# Mutating an antibody Fv against the toxin HicA

A lone cysteine, followed directly by a pair of arginines, marked the site studied here on the toxin HicA from Chloroflexota. Around it lay a surface made mostly of strands and rich in basic residues and histidines. All structures and binding outcomes below were computed, and none was measured.

Target sequence: MTGLPPLKVREVVKGLQTLGFEKIRQKGGHAIFHHQDCRRALIPIHPAKTVSPYLLSDILKHLEIEENEFLRAAGRR

Starting antibody Fv: VH: QVQLQESGAGLVKPSETLSLTCGVAGGSISGQYWSWIRQPPGKGLEWIGEISSSGGANYNPSLKSRVTISVDTSKSQFSLKLSSVTAADTAVYYCARLGSGGSDSLGFDYWGQGTLVTVSS VL: DIQMTQSPSILSASVGDRVTITCRASQSIKFALAWYQQKPGKAPTLVIYDADDLQSGVPSRFSGTESGTEFTLTISSLQPDDFATYYCQQWGGNPWTFGQGTKLEIK

Predicted starting complex, target first:
Amino acid sequence: MTGLPPLKVREVVKGLQTLGFEKIRQKGGHAIFHHQDCRRALIPIHPAKTVSPYLLSDILKHLEIEENEFLRAAGRR
Amino acid sequence: QVQLQESGAGLVKPSETLSLTCGVAGGSISGQYWSWIRQPPGKGLEWIGEISSSGGANYNPSLKSRVTISVDTSKSQFSLKLSSVTAADTAVYYCARLGSGGSDSLGFDYWGQGTLVTVSS
Amino acid sequence: DIQMTQSPSILSASVGDRVTITCRASQSIKFALAWYQQKPGKAPTLVIYDADDLQSGVPSRFSGTESGTEFTLTISSLQPDDFATYYCQQWGGNPWTFGQGTKLEIK
Repeated sequence: MTGLPPLKVREVVKGLQTLGFEKIRQKGGHAIFHHQDCRRALIPIHPAKTVSPYLLSDILKHLEIEENEFLRAAGRR
Repeated sequence: QVQLQESGAGLVKPSETLSLTCGVAGGSISGQYWSWIRQPPGKGLEWIGEISSSGGANYNPSLKSRVTISVDTSKSQFSLKLSSVTAADTAVYYCARLGSGGSDSLGFDYWGQGTLVTVSS
Repeated sequence: DIQMTQSPSILSASVGDRVTITCRASQSIKFALAWYQQKPGKAPTLVIYDADDLQSGVPSRFSGTESGTEFTLTISSLQPDDFATYYCQQWGGNPWTFGQGTKLEIK
């Protein structure tokens, strides 16, 4: 079980953008974010919904982002 | 219109380093993502890796230990080095641009013409 | 790695036929799929992006669909210029991967 709380989609997007990711494409309730170091993430982006802690933990693991670092970037710490 | 052209030696000896350069004309190299893709004769396409104008790169894990991609924004060029080549590295090598999210399409929308590199004694 | 499995490997058809090429992803990639056409001795050219969006300049007889992890490219009335090899390619995960290709040839 991850120590992440559920975050709203806007908080996840804020966290990614603060850490240098840009949204390069959006379609069908999902968006692709791409960093200048060529890391990528496919994110659900339905407004007003939350991203499950399990999904977010998996995304952060693949992006090699520490959970507390991400929470600070998202404005949750 | 963006135009890409590969250049470099077409013959490389086994165990040596394959080295190619892609020249970019008709558009900015900055703010875009650039890839190398190869195709062995008569076979399918394999993505090698990509680079941004800031120099951050992402490589196909199958090639990561042997590949380096570099960018020179002042020359509007990016390059490929593939070390320790064998006959299995014989292929047509393409450079390509990833269309970004603020433009028309997201996919490899511009490709170079391709250059055959043969690995042989 | 996300494997992209194309079928069929070779498709024989006549001018005027409706043809469908299928690509299946080994895991969800949502809309992150492109289709390319490649003629002998030439670089691939983009046909479909975002699974079902037609690239500018591509004839409207080309279309794409997405259902779960299954993607199709359809040519509604095959023309002589359409005989080529077709590749799908995903860009939803690392590394980016291509299907093995479908050669569309004249019957």

Binder residues carry the prefix H: (heavy chain) or L: (light chain) and are numbered sequentially along each chain, without an antibody numbering scheme. Unprefixed residues, such as histidine H34, belong to the target. Each design was built on and compared with the incumbent, the best design so far.

At the start, CDR-H1 and CDR-H2 met H34, Q36, C38 and R40, while CDR-H3 reached I24 and R25. The light chain contacted the stretch from R25 to I32, along with R40 and L42.

## Design 1: L:G93P

Predicted binding to the target under L:G93P was preserved. The CDR-L3 glycine had made no stable contact, and proline only grazed R40 and H62. Elsewhere, the backbone hydrogen bond from H:S105 to R25 disappeared at no evident cost. The starting design remained the incumbent.

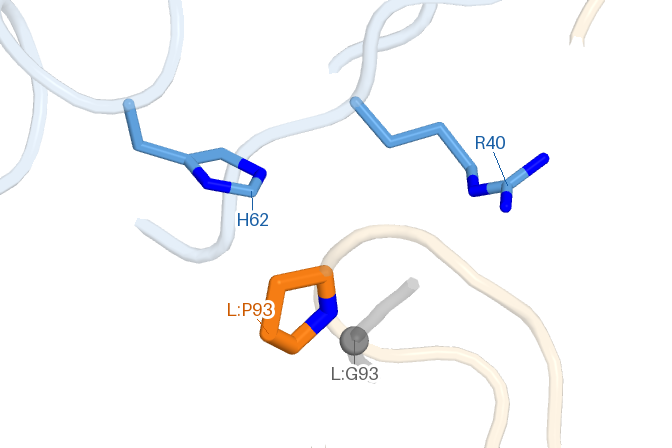
L:G93P near R40 and H62, with the old side chain in gray, the new one in orange and target residues in blue. Here and below, any dashes link polar atoms that lie close in one sampled model; the text goes by what most predictions agree on, which may be fewer bonds.

## Design 2: H:Y33N, L:F31H, L:D53Y

If tested, the combination of H:Y33N, L:F31H and L:D53Y was expected to come out far behind the incumbent. H:Y33 had rested against H34 and C38 and hydrogen-bonded to Q36. L:F31 had covered R25, Q26, K27, H30 and I32, and L:D53 had paired with K27. The mutant could not be placed reliably, so lost packing and lost charge were only plausible causes. It was discarded.

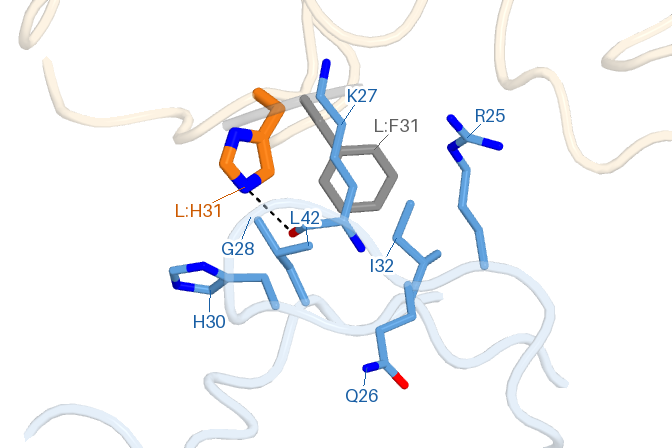
L:F31H with the target's R25, Q26, K27, H30 and I32.

## Design 3: H:S53G, H:L98N, L:F31S

Once H:S53G, H:L98N and L:F31S were made, the modelled interaction was undermined, and the incumbent stayed. H:S53 had lacked a lasting contact and H:L98 had merely brushed H34, which made the broad CDR-L1 ring the likeliest loss. No dependable model of the complex was available to check this.

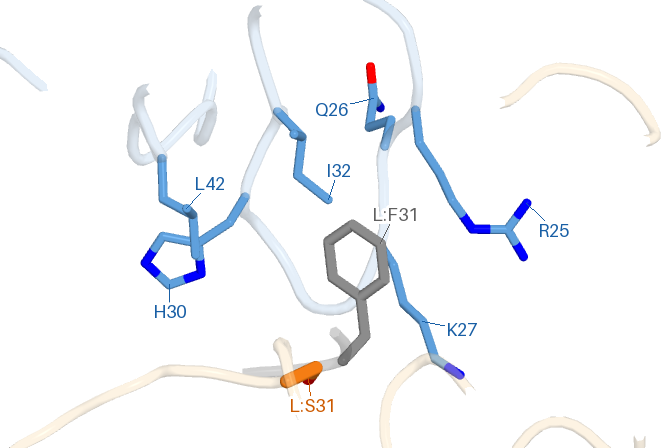
L:F31S beside R25, K27, H30 and I32.

## Design 4: H:Y33F, H:L106F, L:W91D

Honestly, the mutant with H:Y33F, H:L106F and L:W91D looked like an improvement in the prediction. In CDR-L3, a tryptophan that had skimmed I32 became an aspartate salt-bridged to R25. H:F33 kept H34 and C38 but, lacking the hydroxyl, gave up the bond to Q36. H:F106 lay against R25, whereas leucine had also reached I24. L:N94 gained a hydrogen bond to R40, and H:S105 lost its bond to R25.

An acid suited this basic surface, although no single mutation could be credited. All three entered the new incumbent.

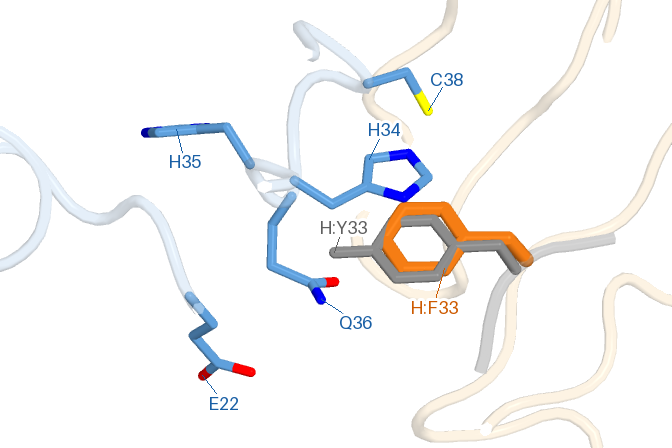
H:Y33F next to H34, Q36 and C38.

## Design 5: L:G92A

The status of L:G92A was diminished predicted affinity versus the incumbent, which was retained. Glycine and alanine alike only brushed L42 from CDR-L3, so the local contacts did not explain the result. Farther away, hydrogen bonds from H:S52 to Q36 and from L:N94 to R40 were lost.

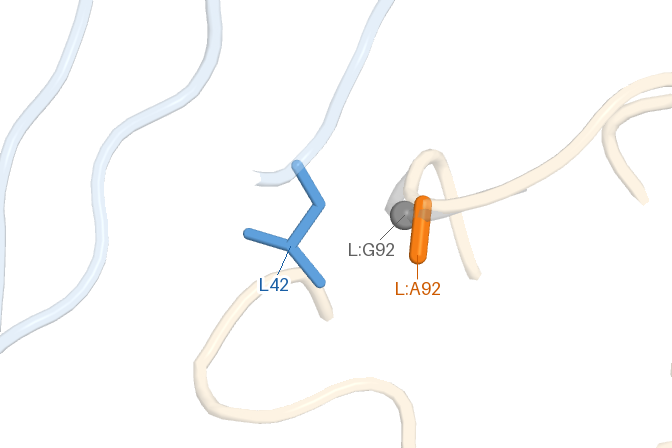
L:G92A beside the target's L42.

## Design 6: H:L98M, H:G101K, L:G92A

With H:L98M, H:G101K and L:G92A on the binder, computed affinity increased relative to the incumbent. H:K101 reached out from CDR-H3, where glycine had held nothing, to lie against E22 and I24 and form a salt bridge with E22. H:M98 traded a faint touch on H34 for one on R40, and L:A92 still grazed L42. L:D91 took over the R40 salt bridge from H:E50, while H:S52 and H:N58 lost hydrogen bonds to Q36 and C38, respectively.

Because L:G92A alone had been unfavorable, the lysine was an attractive but unproven explanation. All three mutations were carried forward.

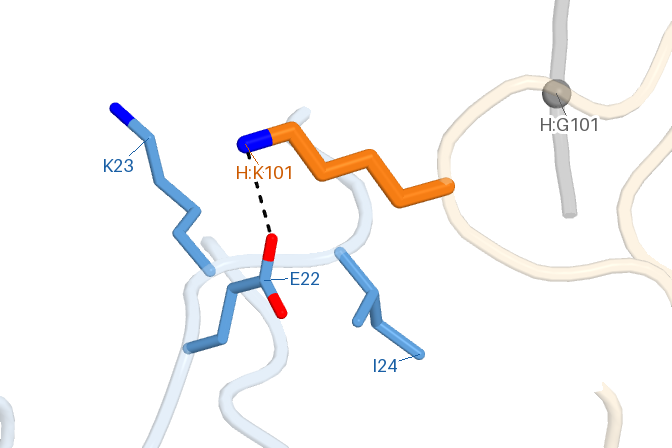
H:G101K with E22, K23 and I24, the old binder laid onto the new pose.

## Design 7: H:S52R

Predicted binding under H:S52R was severely impaired, and the mutation was dropped. The CDR-H2 serine had nestled against Q36 and hydrogen-bonded to its backbone. Arginine made only glancing contact with H34, H35, Q36 and C38. It was probably too long for this close approach to the target's loop.

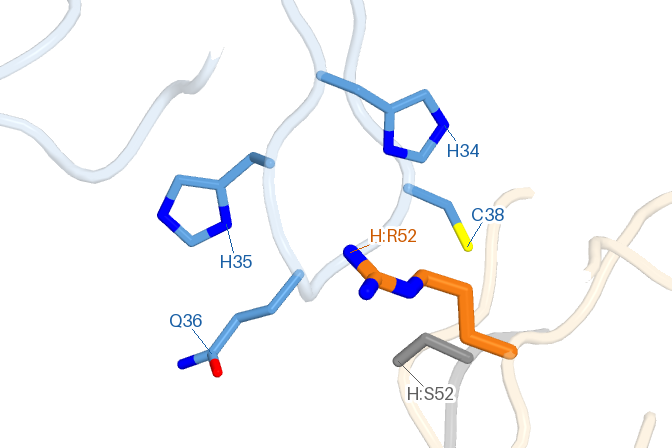
H:S52R among H34, H35, Q36 and C38.

## Design 8: H:N58I

If tested, H:N58I was expected to finish level with the incumbent. Both side chains leaned on C38 from CDR-H2, suggesting that this contact did not require a polar group. Asparagine was kept.

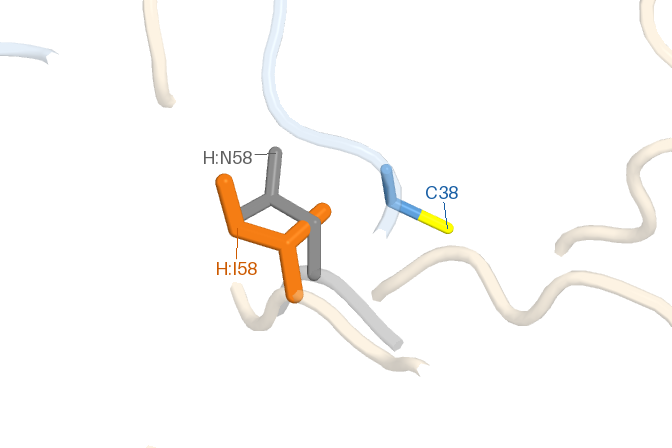
H:N58I beside C38.

## Design 9: L:W96L

Once L:W96L was made, the modelled interaction was strengthened. Leucine packed against R40 from CDR-L3, as tryptophan had. Elsewhere, H:E50 regained its R40 salt bridge, L:N94 hydrogen-bonded to the C38 backbone, and L:D50 settled against R25. The smaller side chain may have given the polar groups room to engage. This design became the incumbent.

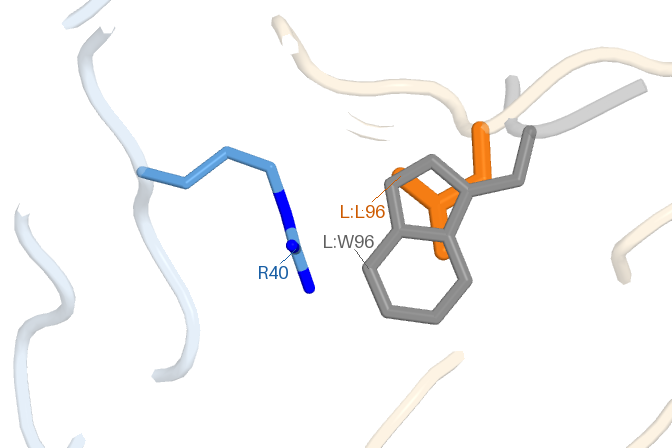
L:W96L beside R40.

## Design 10: H:G99F, L:D91W, L:A92G

Frankly, the mutant with H:G99F, L:D91W and L:A92G looked like a long step backward in the model, and it was set aside. H:F99 found new packing on I24, and L:W91 lay against R25 and I32, but the aspartate's salt bridges to R25 and R40 were gone. L:G92 gave up the hold that alanine had by then on L42, and H:S52, H:K101 and L:F31 also lost packing. Added aromatic surface apparently could not offset these losses.

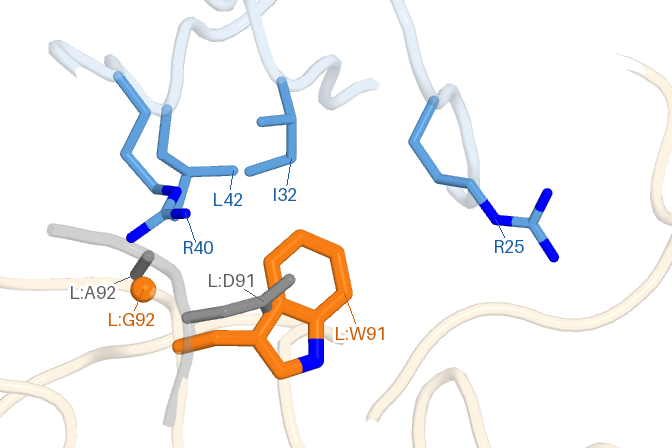
L:D91W and L:A92G with R25, I32, R40 and L42.

## Design 11: L:K30L

The verdict on L:K30L was lower predicted affinity than the incumbent's, so lysine stayed. Either residue packed against H30 and L42 from CDR-L1. The losses lay elsewhere: the salt bridge from L:D91 to R40, and the packing of L:N94 on R40 and H:N58 on C38. The effect therefore seemed indirect.

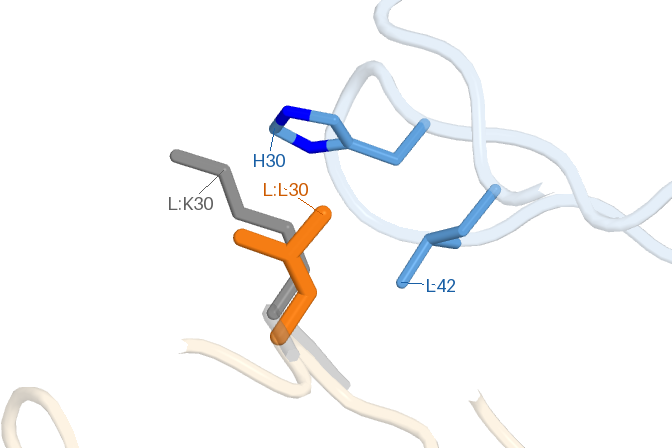
L:K30L with the target's H30 and L42.

## Design 12: L:F31S, L:D91I, L:N94E

With L:F31S, L:D91I and L:N94E on the binder, computed affinity decreased sharply relative to the incumbent. Serine retained only K27 from the phenylalanine's wide footprint. L:I91 offered a backbone hydrogen bond to R40 in place of salt bridges to R25 and R40. L:E94 lost asparagine's bond to C38, but packed on R39 and R40 and formed a salt bridge with R40. That new pair evidently could not rescue the combination, which was rejected.

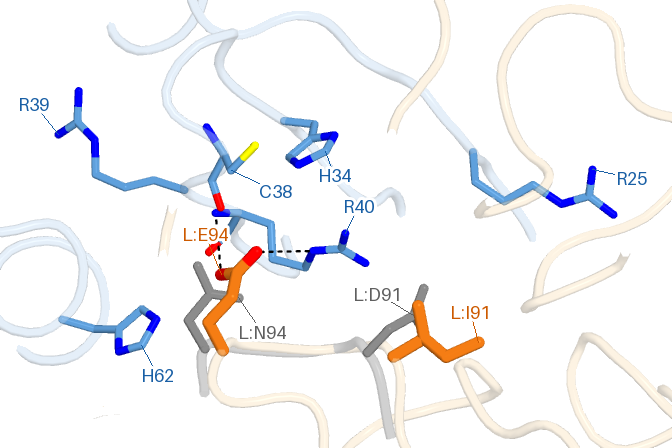
L:N94E and L:D91I with R25, C38, R39 and R40.

## Design 13: H:F33N, L:F31V, L:L96F

Predicted binding under H:F33N, L:F31V and L:L96F was impaired, and none was kept. H:N33 scarcely reached H34 and C38, and L:V31 held only K27, so both lost most of the packing that a ring had supplied. L:F96 still met R40, but the H:E50 salt bridge and the other contacts gained with leucine vanished. This fitted the idea that an aromatic at L:96 crowded its neighbors.

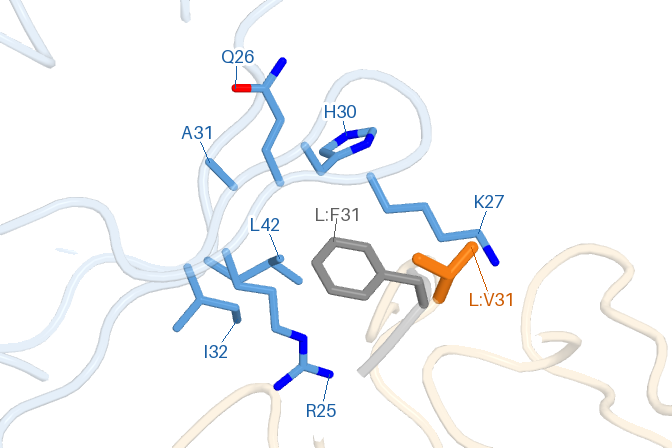
L:F31V with R25, K27, H30, I32 and L42.

## Design 14: H:F33I, H:K101E, L:D53Q

If tested, the design with H:F33I, H:K101E and L:D53Q was expected to trail the incumbent. Isoleucine kept H34 but lost C38. Reversing the charge at H:101 broke the E22 salt bridge and left faint contact with K23 and I24, while neutral L:Q53 no longer paired with K27. Any of these could have contributed, and the incumbent stood.

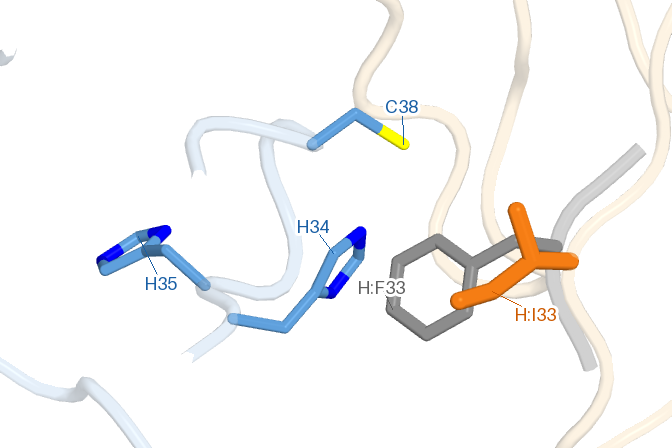
H:F33I near H34, H35 and C38.

## Design 15: H:S100D, H:S105T, L:K30G

Once H:S100D, H:S105T and L:K30G were made, the modelled interaction was about as strong as in the incumbent, which stayed. Neither CDR-H3 position gripped the target before or after. Glycine at L:30 largely withdrew from H30 and L42, suggesting that the lysine's packing was dispensable, at least in this combination.

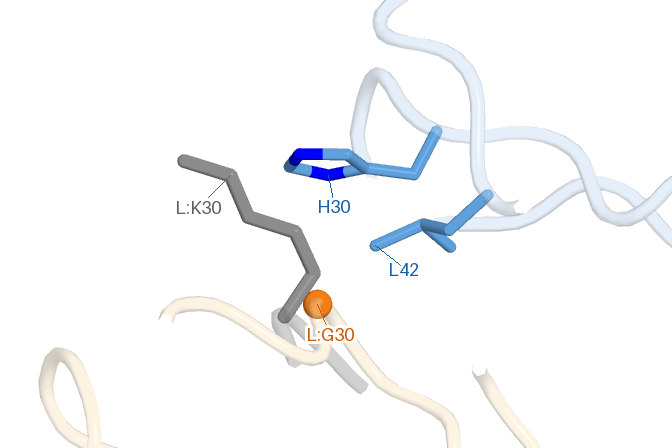
L:K30G with the target's H30 and L42.

## Design 16: H:S54D, L:F31M, L:D52S

Honestly, the mutant with H:S54D, L:F31M and L:D52S looked like a major setback in the prediction, and it was abandoned. The replaced residues had supplied a hydrogen bond to the Q36 backbone, broad aromatic packing and a salt bridge to K27, respectively. No trustworthy arrangement of the complex emerged, so the new contacts were unknown.

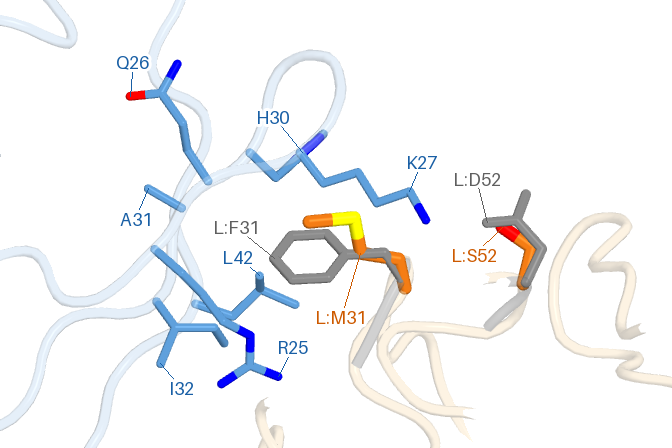
L:F31M and L:D52S near R25, K27, H30 and I32, the variant laid onto the earlier design's pose.

## Design 17: H:F106E, L:K30S, L:D52W

The status of H:F106E, L:K30S and L:D52W was diminished predicted affinity versus the incumbent. H:E106 formed a salt bridge with R25 but lacked the I24 contact that phenylalanine had acquired. L:S30 kept its packing and added a hydrogen bond to H30, while L:W52 replaced the K27 salt bridge with simple packing. The new polar bonds apparently did not repay the losses, and the mutations were not adopted.

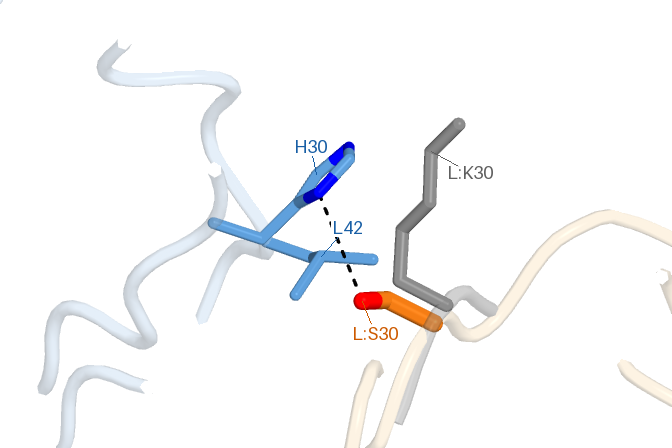
L:K30S with the target's H30 and L42.

## The resulting design

Design 9 was the overall best, carrying H:Y33F, H:L98M, H:G101K, H:L106F, L:W91D, L:G92A and L:W96L. It was predicted to bind far better than the start, with a confidently modelled interface.

Final sequence: VH: QVQLQESGAGLVKPSETLSLTCGVAGGSISGQFWSWIRQPPGKGLEWIGEISSSGGANYNPSLKSRVTISVDTSKSQFSLKLSSVTAADTAVYYCARMGSKGSDSFGFDYWGQGTLVTVSS VL: DIQMTQSPSILSASVGDRVTITCRASQSIKFALAWYQQKPGKAPTLVIYDADDLQSGVPSRFSGTESGTEFTLTISSLQPDDFATYYCQQDAGNPLTFGQGTKLEIK

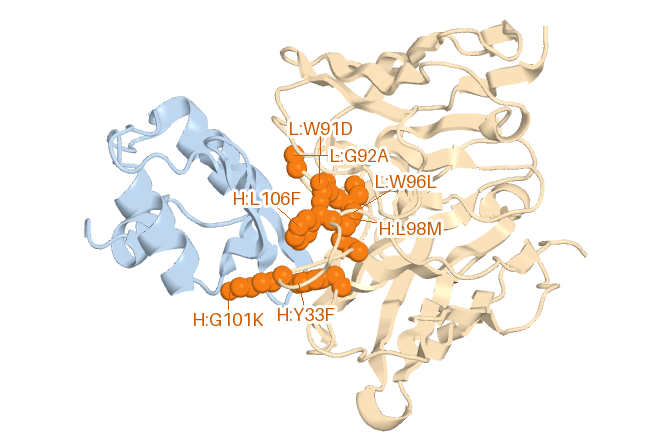
The whole final complex, with the target in pale blue, the binder in pale orange and side chains that differ from the start as orange spheres.

## What HicA wanted from a binder

The predictions favored complementary charges: L:D91 between R25 and R40, L:D50 at R25, H:E50 at R40, L:D52 and L:D53 at K27, and H:K101 at E22. They also favored phenylalanines at L:31 across the R25 to I32 stretch, at H:33 over H34 and C38, and at H:106 over I24 and R25. These preferences were inferred from contacts and combined mutations. Every design that replaced L:F31, for example, fell behind, but none replaced it alone.

Single mutations gave firmer lessons. The predictions preferred serine to arginine at H:52 beside Q36, leucine to tryptophan at L:96 beside R40, and lysine to leucine at L:30, while H:58 accepted asparagine or isoleucine. L:A92 survived in the best design despite being unfavorable alone. Overall, the models argued against bulk at H:52 or L:96, against shrinking the rings at L:31 and H:33, and against trading established salt bridges for hydrophobic packing.